# Side-chain choices for a nanobody against a rhodanese-like protein

A protein surface that mixes exposed backbone, nonpolar patches and acidic side chains poses a chemical problem: a binder must cover the greasy parts while giving partners to the polar groups it strips of water. Such a site was the subject here, on a rhodanese-like domain-containing protein from Rhodococcus, possibly one domain of a longer chain.

Target sequence: MVELNSGSSVAPEVAHQVVSDGGMLIDVRRVATREEAGVINGAISVLKPDVTIRFGSGGDLEHAARDRPIVVFCTSEGGSGPVVEQLAAMGFTPVVHVSGGYPAWRGAGLDPLPESATGSWS

Starting nanobody: QVQLQESGGGLVQAGGSLRLSCAASGSLSDSHIVGWYRQAPGKQREFVAISMRSVLIYAGSVKGRFTISRDNAKNTVYLQMNSLEPEDTAVYYCNVRRGRDDYWGQGTQVTVSA

Predicted complex (target, then binder):
């Protein structure tokens, strides 16, 4: 068992464990970045300016994300950290993010996420 | 259909310990995410701890003081609470989820006196 604190950054292998165990994976990179660098199958794309709308009252992610562990990634921790703080302040906990961001996740050679993690959050 | 019943709450002096139990009426497996949340009067419910298949996650405010555990054979989830502070006073709720299944207990009151 790996022990984590909500709000922390975690290694890609640990983030993969959280998502595989039933967590929700959120990609907060810009559209152009995702198109150029690729995506993680099973991640839900949320632009940073849209976090309040998507997760807030009446948003399409409000119920799916409620009390479900959330893993956020950007290109780097600097990009995902503010989103982690925002989600925690909105009451979406636990939430962690990926140390080293998308490049570290891609470089870790991780297995594909299980089908239960891919887009079946509603 | 899973029903959850919390127990072990009560009044305790600051610095003391309590162990909460949550009995599930159905079978628990490693694929269930089990957890504890709490709600103080006038505040929103807040995350305390969860246990996933391979990961434990704690709120920063309880790290090192609280320990979540589970015994699937007994269909029971536990929260060991040590070094209790008045700020830990709340109703504590057990939660069990898997996929779209999301079950909550009725809660047990924990009151920590100065």
């Amino acid at each position: 068992m790996v022990e984590l604190n909500s709000g922390s950054s975690v290694a890609p292998e640990v983030a993969h464990q959280v998502v595989s165990d039933g967590g929700m994976l959120i990609d907060v990179r810009r559209v152009a970045t995702r198109e150029e660098a690729g995506v993680i199958n099973g991640a839900i794309s949320v632009l940073k300016p849209d976090v309040t709308i998507r997760f807030g009252s009446g948003g399409d992610l409000e119920h799916a994300a409620r009390d479900r562990p959330i893993v956020v990634f950007c290109t780097s921790e600097g990009g995902s950290g503010p989103v982690v703080e925002q989600l925690a302040a909105m009451g979406f906990t636990p939430v962690v993010h990926v140390s080293g961001g998308y490049p570290a996740w891609r470089g870790a050679g991780l297995d594909p996420l299980p089908e239960s993690a891919t887009g079946s959050w509603s | 259909q899973v029903q959850l019943q919390e127990s072990g709450g009560g009044l305790v002096q600051a610095g003391g310990s309590l162990r909460l139990s949550c009995a599930a009426s159905g079978s628990l497996s490693d694929s269930h995410i089990v957890g504890w949340y709490r709600q103080a009067p006038g505040k929103q419910r807040e995350f305390v701890a969860i246990s996933m298949r391979s990961v434990l996650i704690y709120a920063g405010s309880v790290k090192g003081r609280f320990t979540i555990s589970r015994d699937n054979a007994k269909n029971t989830v536990y929260l060991q609470m040590n070094s209790l502070e008045p700020e830990d006073t709340a109703v504590y709720y057990c939660n069990v989820r898997r996929g779209r299944d999301d079950y909550w207990g009725q809660g047990t009151q924990v009151t920590v006196s100065a």

All structures and outcomes below were predicted by computation, and none was checked by experiment. Numbering runs sequentially along each chain, with no antibody scheme, and residues are the binder's unless assigned to the target.

At the start, the CDR2 loop paired backbone to backbone with the target's N-terminal strand, while CDR3 reached target Asp67. Each variant was built from and compared with the reference, the best design up to that point.

## Arginine 53 to tyrosine

Arg53, in CDR2, lay against target Asp21 and made a backbone hydrogen bond with it. Once tyrosine was introduced, predicted binding became far weaker. No reliable pose emerged, perhaps because a rigid, neutral ring suited this acidic spot poorly.

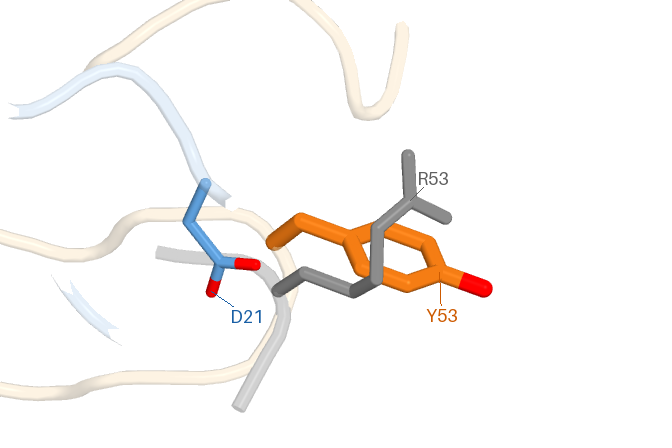
Arginine 53 to tyrosine beside target Asp21, with the old side chain gray, the new one orange and target residues blue. Dashes in these pictures mark polar contacts in a single prediction; the text goes by what most predictions agree on, which may be fewer bonds.

## Serine 54 to tyrosine, isoleucine 57 to valine, arginine 97 to lysine

In CDR2, Ser54 hydrogen-bonded to target Val2 and Asp21, and Ile57 covered target Leu4, Ser6 and Pro94. Arg97, in CDR3, bonded to the backbone of target Arg66 and Asp67. This variant looked like a large step backward in predicted binding. Its placement was uncertain, and no single replacement could be blamed.

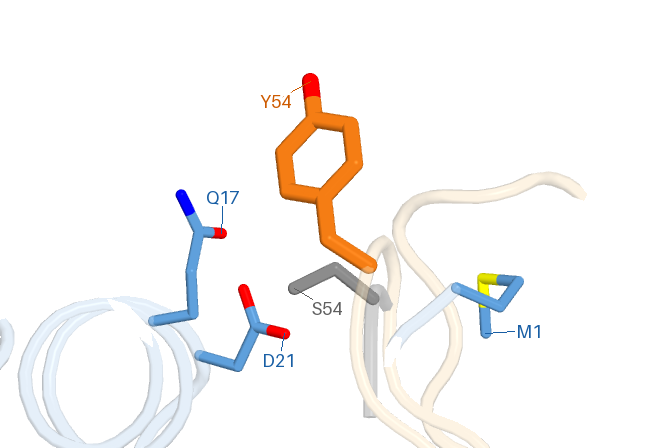
Serine 54 to tyrosine, with target Met1, Gln17 and Asp21.

## Serine 51 to proline, valine 55 to leucine

Within CDR2, Ser51 grazed target Met1, and Val55 nestled against target Leu4, Gln17 and Val18. The pair badly hurt computed binding, leaving no dependable complex. Proline may have distorted the loop, or leucine may have overfilled its space.

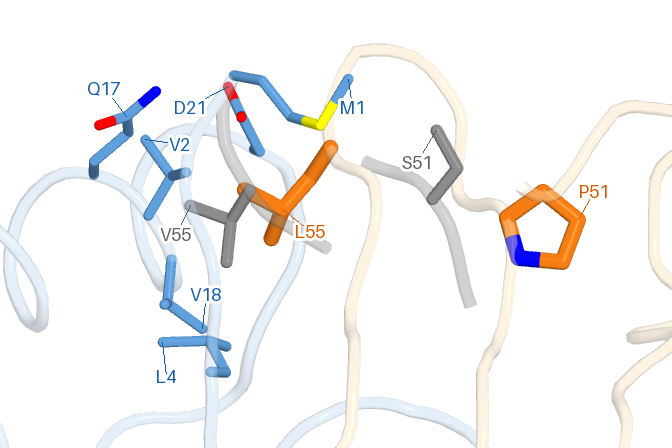
Valine 55 to leucine and serine 51 to proline, near target Met1, Leu4, Gln17 and Val18.

## Leucine 56 to tryptophan, tyrosine 58 to asparagine

The backbones of Leu56 and Tyr58 paired with target Val2, Leu4 and Ser6, and Leu56 also touched target Met1 and Glu3. Relative to the reference, predicted binding deteriorated sharply. The variant could not be placed with confidence. Side chains influence backbone shape, so asparagine, a poor strand former, might have loosened the pairing, though tryptophan's bulk was also suspect.

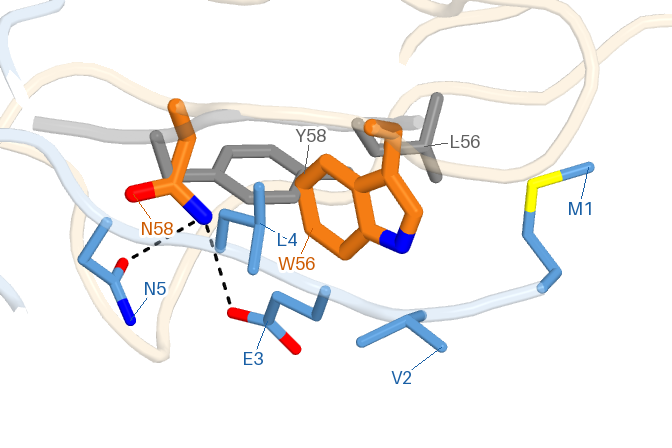
Leucine 56 to tryptophan and tyrosine 58 to asparagine, along target Met1 through Asn5.

## Serine 54 to aspartate, arginine 97 to aspartate

Ser54 bonded to target Asp21, and Arg97 rested on target Asp67. In the model, these replacements made the binder far inferior to the reference. No trustworthy pose remained. Each put a carboxylate near a target carboxylate, making repulsion a likely cause.

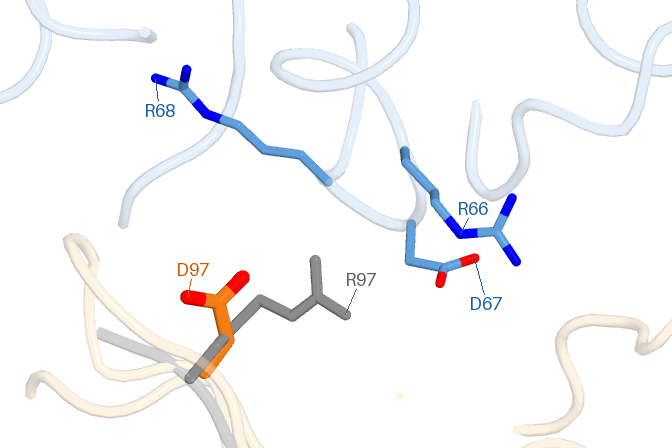
Arginine 97 to aspartate, laid onto the earlier design's pose, with target Arg66, Asp67 and Arg68.

## Arginine 53 to lysine

Arg53 still lay against target Asp21. With lysine introduced, the nanobody became a tighter predicted binder, and this variant became the reference. Lys53 kept the same contacts, so they did not explain the gain. Unlike tyrosine, however, lysine preserved a flexible positive side chain beside the acid.

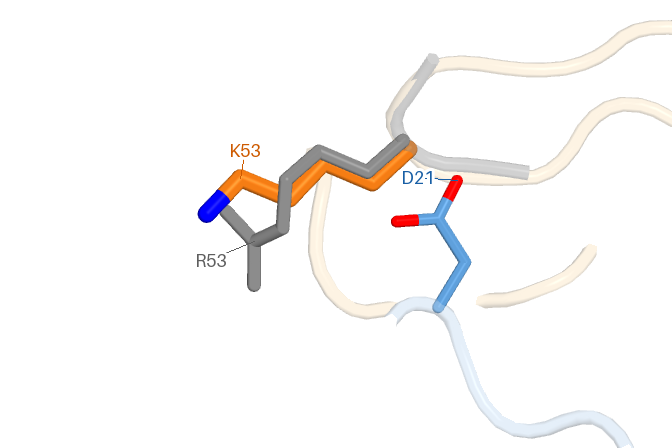
Arginine 53 to lysine, beside target Asp21.

## Arginine 100 to glutamate, aspartate 102 to serine

In CDR3, Arg100 touched target Ser122, while Asp102 sat close to the like charge of target Asp67. The variant looked like an improvement in computed binding and was carried forward.

Glu100 still touched target Ser122, but Ser102 now hydrogen-bonded to target Asp67. Arg97 gained a salt bridge to that aspartate, and framework Tyr37 bonded to the backbone of target Thr93. Trading repulsion for a hydrogen bond was a plausible explanation, although neither replacement was tried alone.

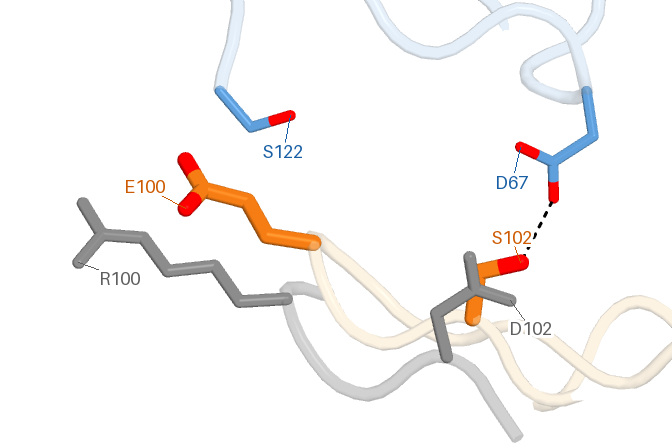
Arginine 100 to glutamate and aspartate 102 to serine, with target Asp67 and Ser122.

## Methionine 52 to tyrosine, isoleucine 57 to leucine, serine 102 to alanine

Met52, in CDR2, fitted among target Val18, Asp21, Gly22 and Pro69. Ile57 covered target Leu4 and Pro94, and Ser102 bonded to target Asp67. Together the replacements greatly hurt predicted binding, and no convincing arrangement was found. Alanine lacked serine's hydroxyl, and either of the other changes could have spoiled the packing.

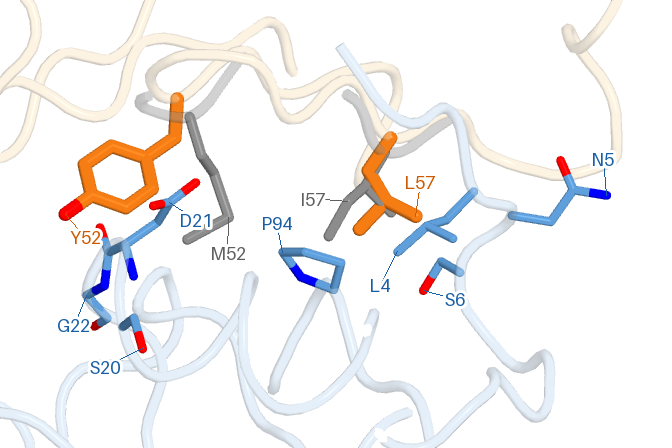
Methionine 52 to tyrosine and isoleucine 57 to leucine, laid onto the earlier pose near target Leu4, Asp21, Gly22 and Pro94.

## Lysine 53 to arginine, arginine 97 to phenylalanine, glutamate 100 to arginine

Lys53 touched target Asp21, and Glu100 touched target Ser122. Arg97 lay along target Asp67 and Arg68, forming a salt bridge with the former. Against the reference, modelled binding deteriorated.

Both restored arginines kept their positions' contacts, but Phe97 touched only target Arg68. Elsewhere, Ile33 left target Pro69, Tyr58 left target Glu3, and Tyr37 lost its hydrogen bond. Losing the salt bridge probably mattered, though the variant also undid the favorable lysine.

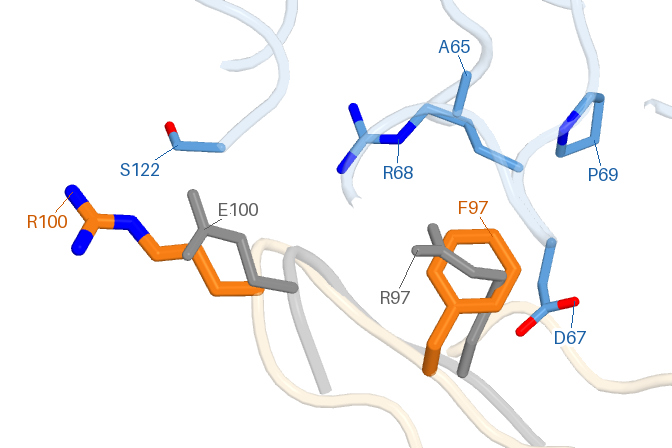
Arginine 97 to phenylalanine and glutamate 100 to arginine, with target Asp67, Arg68 and Ser122.

## Glycine 99 to glutamate

Gly99, in CDR3, had no lasting contact with the target. Glutamate left the binder on par with the reference in predicted binding and was not kept. It found no partner either, so its charge presumably stayed in solvent.

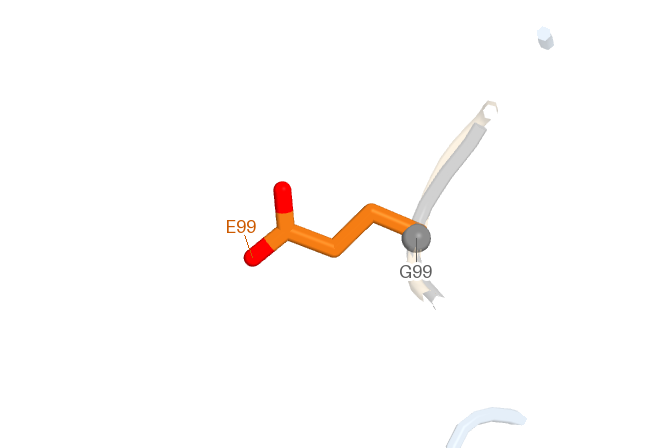
Glycine 99 to glutamate, with no target residue close enough to draw.

## Histidine 32 to aspartate, isoleucine 50 to serine, leucine 56 to lysine

His32, in CDR1, made no steady contact. Ile50, in CDR2, rested on target Pro69 and Pro94, and Leu56 touched target Met1 and Glu3. Once these replacements were introduced, predicted binding became tighter, giving a new reference.

Asp32 remained off the target, and Ser50 only brushed target Pro94. Lys56 kept the strand pairing and the contact with target Met1. Arg97 gained a bond to the backbone of target Ala64, while Glu100 drew away from target Ser122. Lysine might have suited the nearby target Glu3, but no salt bridge appeared, and the source of the gain remained unclear.

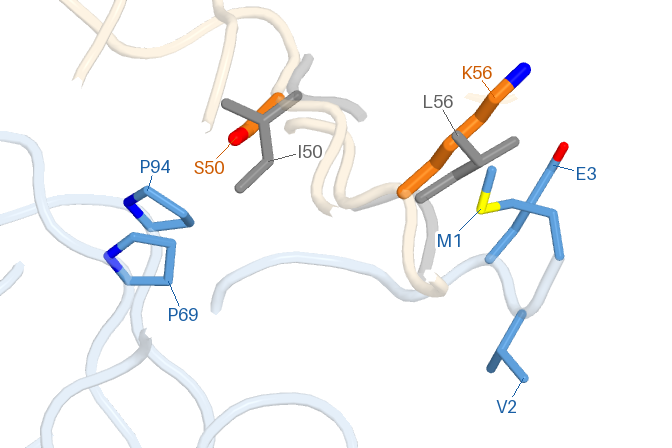
Leucine 56 to lysine and isoleucine 50 to serine, with target Met1, Glu3, Pro69 and Pro94.

## Isoleucine 33 to phenylalanine, isoleucine 57 to valine

Ile33, in CDR1, lay against target Gly22 and Pro69, and Ile57 against target Leu4, Ser6 and Pro94. The variant looked like a major setback for predicted binding, with no settled pose. Phenylalanine may have crowded one patch, or valine may have underfilled the other.

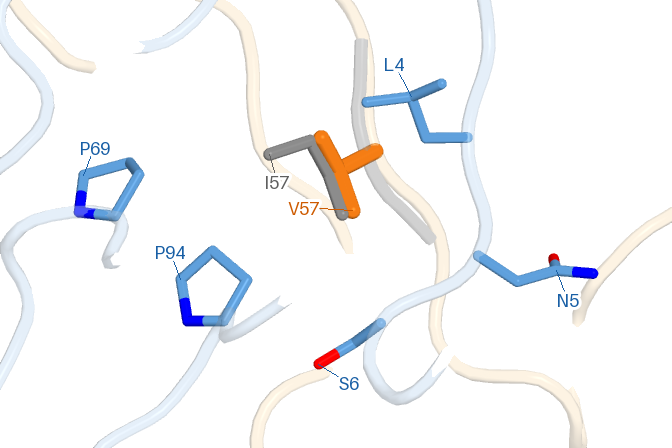
Isoleucine 57 to valine, laid onto the earlier pose near target Leu4, Ser6 and Pro94.

## Serine 50 to isoleucine, isoleucine 57 to methionine, glutamate 100 to arginine

Ser50 skimmed target Pro94, Ile57 held its usual patch, and Glu100 hardly reached target Trp121 and Ser122. This combination hurt computed binding.

Ile50 regained target Pro69 and Pro94, Arg100 met target Trp121, and Met57 exchanged target Ser6 for target Val96. Framework Phe47 gained a backbone bond to target Gly91, but Ile33 left target Pro69, and Tyr37 and Arg97 lost their backbone partners. The binder seemed to have shifted, and the new contacts apparently failed to compensate.

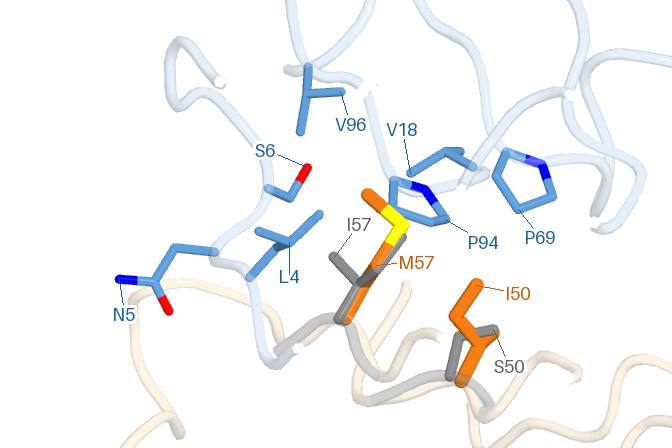
Isoleucine 57 to methionine and serine 50 to isoleucine, with target Leu4, Pro69, Pro94 and Val96.

## Methionine 52 to arginine, arginine 97 to tyrosine

Met52 sat between target Val18 and Pro69, while Arg97 engaged target Ala64, Asp67 and Arg68. Predicted binding deteriorated steeply, and the pose became unreliable. Putting charge into a largely nonpolar niche and removing a salt bridge could each have been costly.

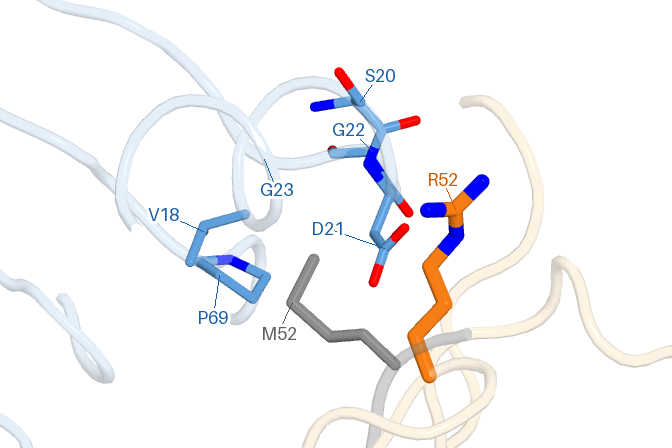
Methionine 52 to arginine, laid onto the earlier pose among target Val18, Asp21, Gly22 and Pro69.

## Aspartate 30 to serine, serine 50 to isoleucine

Asp30, in CDR1, had no persistent contact, and Ser50 just reached target Pro94. The pair left predicted binding level with the reference and was not adopted.

Ser30 stayed clear of the target. Ile50 covered both target prolines again and Glu100 regained target Ser122, but Ile33 lost target Gly22 and Arg97 lost target Ala64. Extra packing at position 50 thus seemed to offer little net benefit.

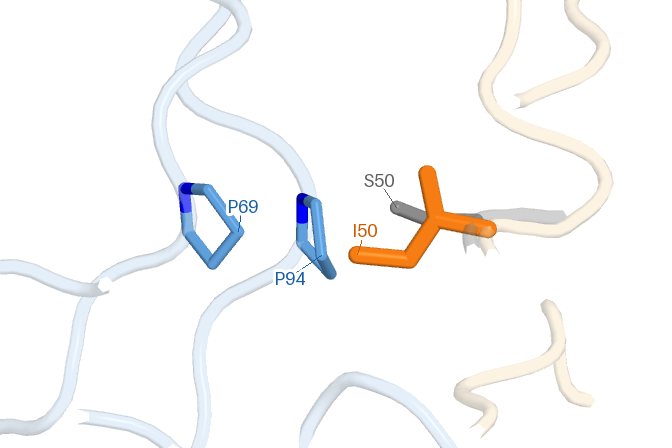
Serine 50 to isoleucine, with target Pro69 and Pro94.

## Serine 54 to arginine, valine 55 to alanine

Ser54 hydrogen-bonded to target Val2, Gln17 and Asp21, and Val55 packed against target Leu4, Gln17 and Val18. With both replaced, predicted binding was neither tighter nor weaker, so the reference stood.

Arg54 kept the backbone bonds and formed a salt bridge with target Asp21, whereas Ala55 only grazed its neighbors. Lys53 and Arg97 lost their bonds to target Asp21 and Ala64, respectively. The new bridge may have offset these losses. Evidently position 54 could hold a large side chain, at least beside alanine.

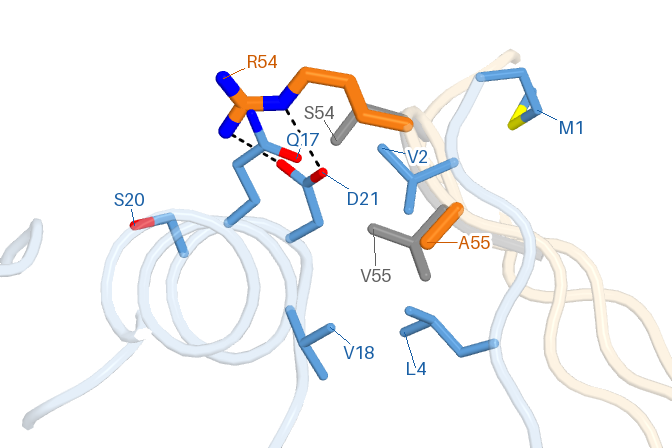
Serine 54 to arginine and valine 55 to alanine, with target Leu4, Gln17, Val18 and Asp21.

## Valine 55 to isoleucine, isoleucine 57 to leucine, serine 102 to threonine

Val55 and Ile57 both touched target Leu4, and Ser102 bonded to target Asp67. This variant looked like a large step backward in modelled binding, and no clear pose was obtained. All three replacements conserved chemistry, which suggested that shape mattered at one or more of these positions.

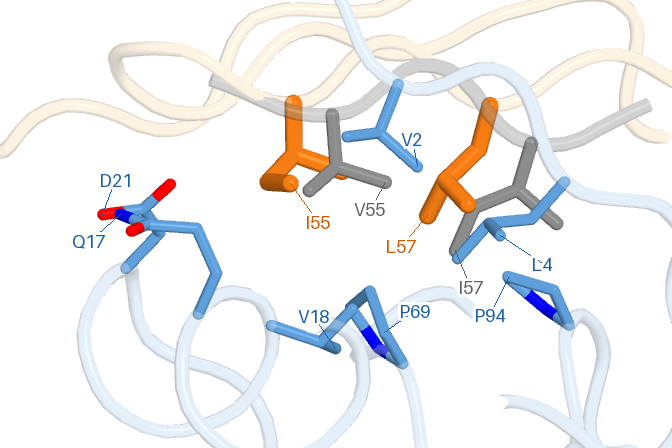
Valine 55 to isoleucine and isoleucine 57 to leucine, with target Leu4, Val18 and Pro94.

## Valine 55 to asparagine, asparagine 95 to glutamate, arginine 97 to glutamate

Val55 lay against target Leu4 and Val18. In CDR3, Asn95 hydrogen-bonded to target Asp67, and Arg97 formed a salt bridge with it. The replacements severely hurt predicted binding, leaving the complex ill defined. The glutamates probably repelled target Asp67, and asparagine brought polarity to a nonpolar patch.

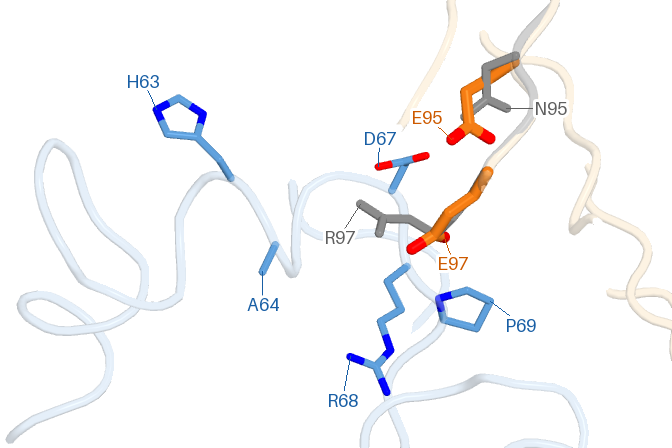
Arginine 97 to glutamate and asparagine 95 to glutamate, laid onto the earlier pose near target Ala64, Asp67 and Arg68.

## What this target wanted

The best design carried histidine 32 to aspartate, isoleucine 50 to serine, arginine 53 to lysine, leucine 56 to lysine, arginine 100 to glutamate and aspartate 102 to serine. Its interface was confidently modelled, and its predicted binding far exceeded that of the starting design.

Final sequence: QVQLQESGGGLVQAGGSLRLSCAASGSLSDSDIVGWYRQAPGKQREFVASSMKSVKIYAGSVKGRFTISRDNAKNTVYLQMNSLEPEDTAVYYCNVRRGEDSYWGQGTQVTVSA

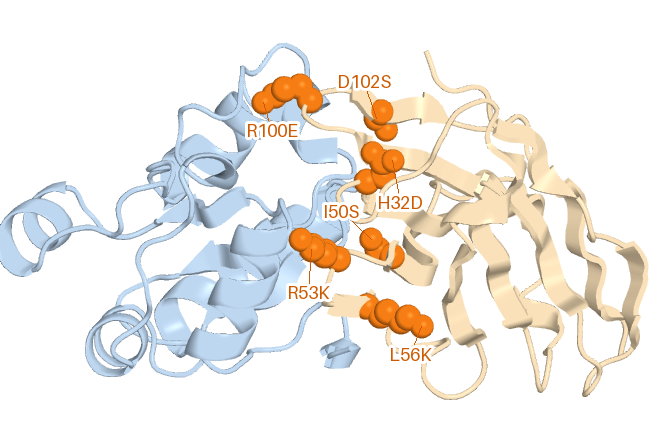
The final complex, with the target pale blue, the binder pale orange and side chains that differ from the start as orange spheres.

The predictions favored a CDR2 strand paired with target Val2, Leu4 and Ser6 through the backbones of residues 54, 56 and 58. Around it, Ile33, Phe47, Met52, Val55 and Ile57 covered the nonpolar surface formed by target Leu4, Val18, Pro69 and Pro94. Every variant that altered Met52 or Ile57, or enlarged Val55, fared worse, though always alongside other replacements. Position 50 accepted serine or isoleucine, and positions 30 and 99 appeared permissive.

At the target's aspartates, the predictions favored positive charges and hydrogen-bond donors: Lys53 and Ser54 at target Asp21, and Asn95, Arg97 and Ser102 at target Asp67. They argued against tyrosine at position 53 and, less directly, against replacing Arg97 or placing a carboxylate beside either aspartate.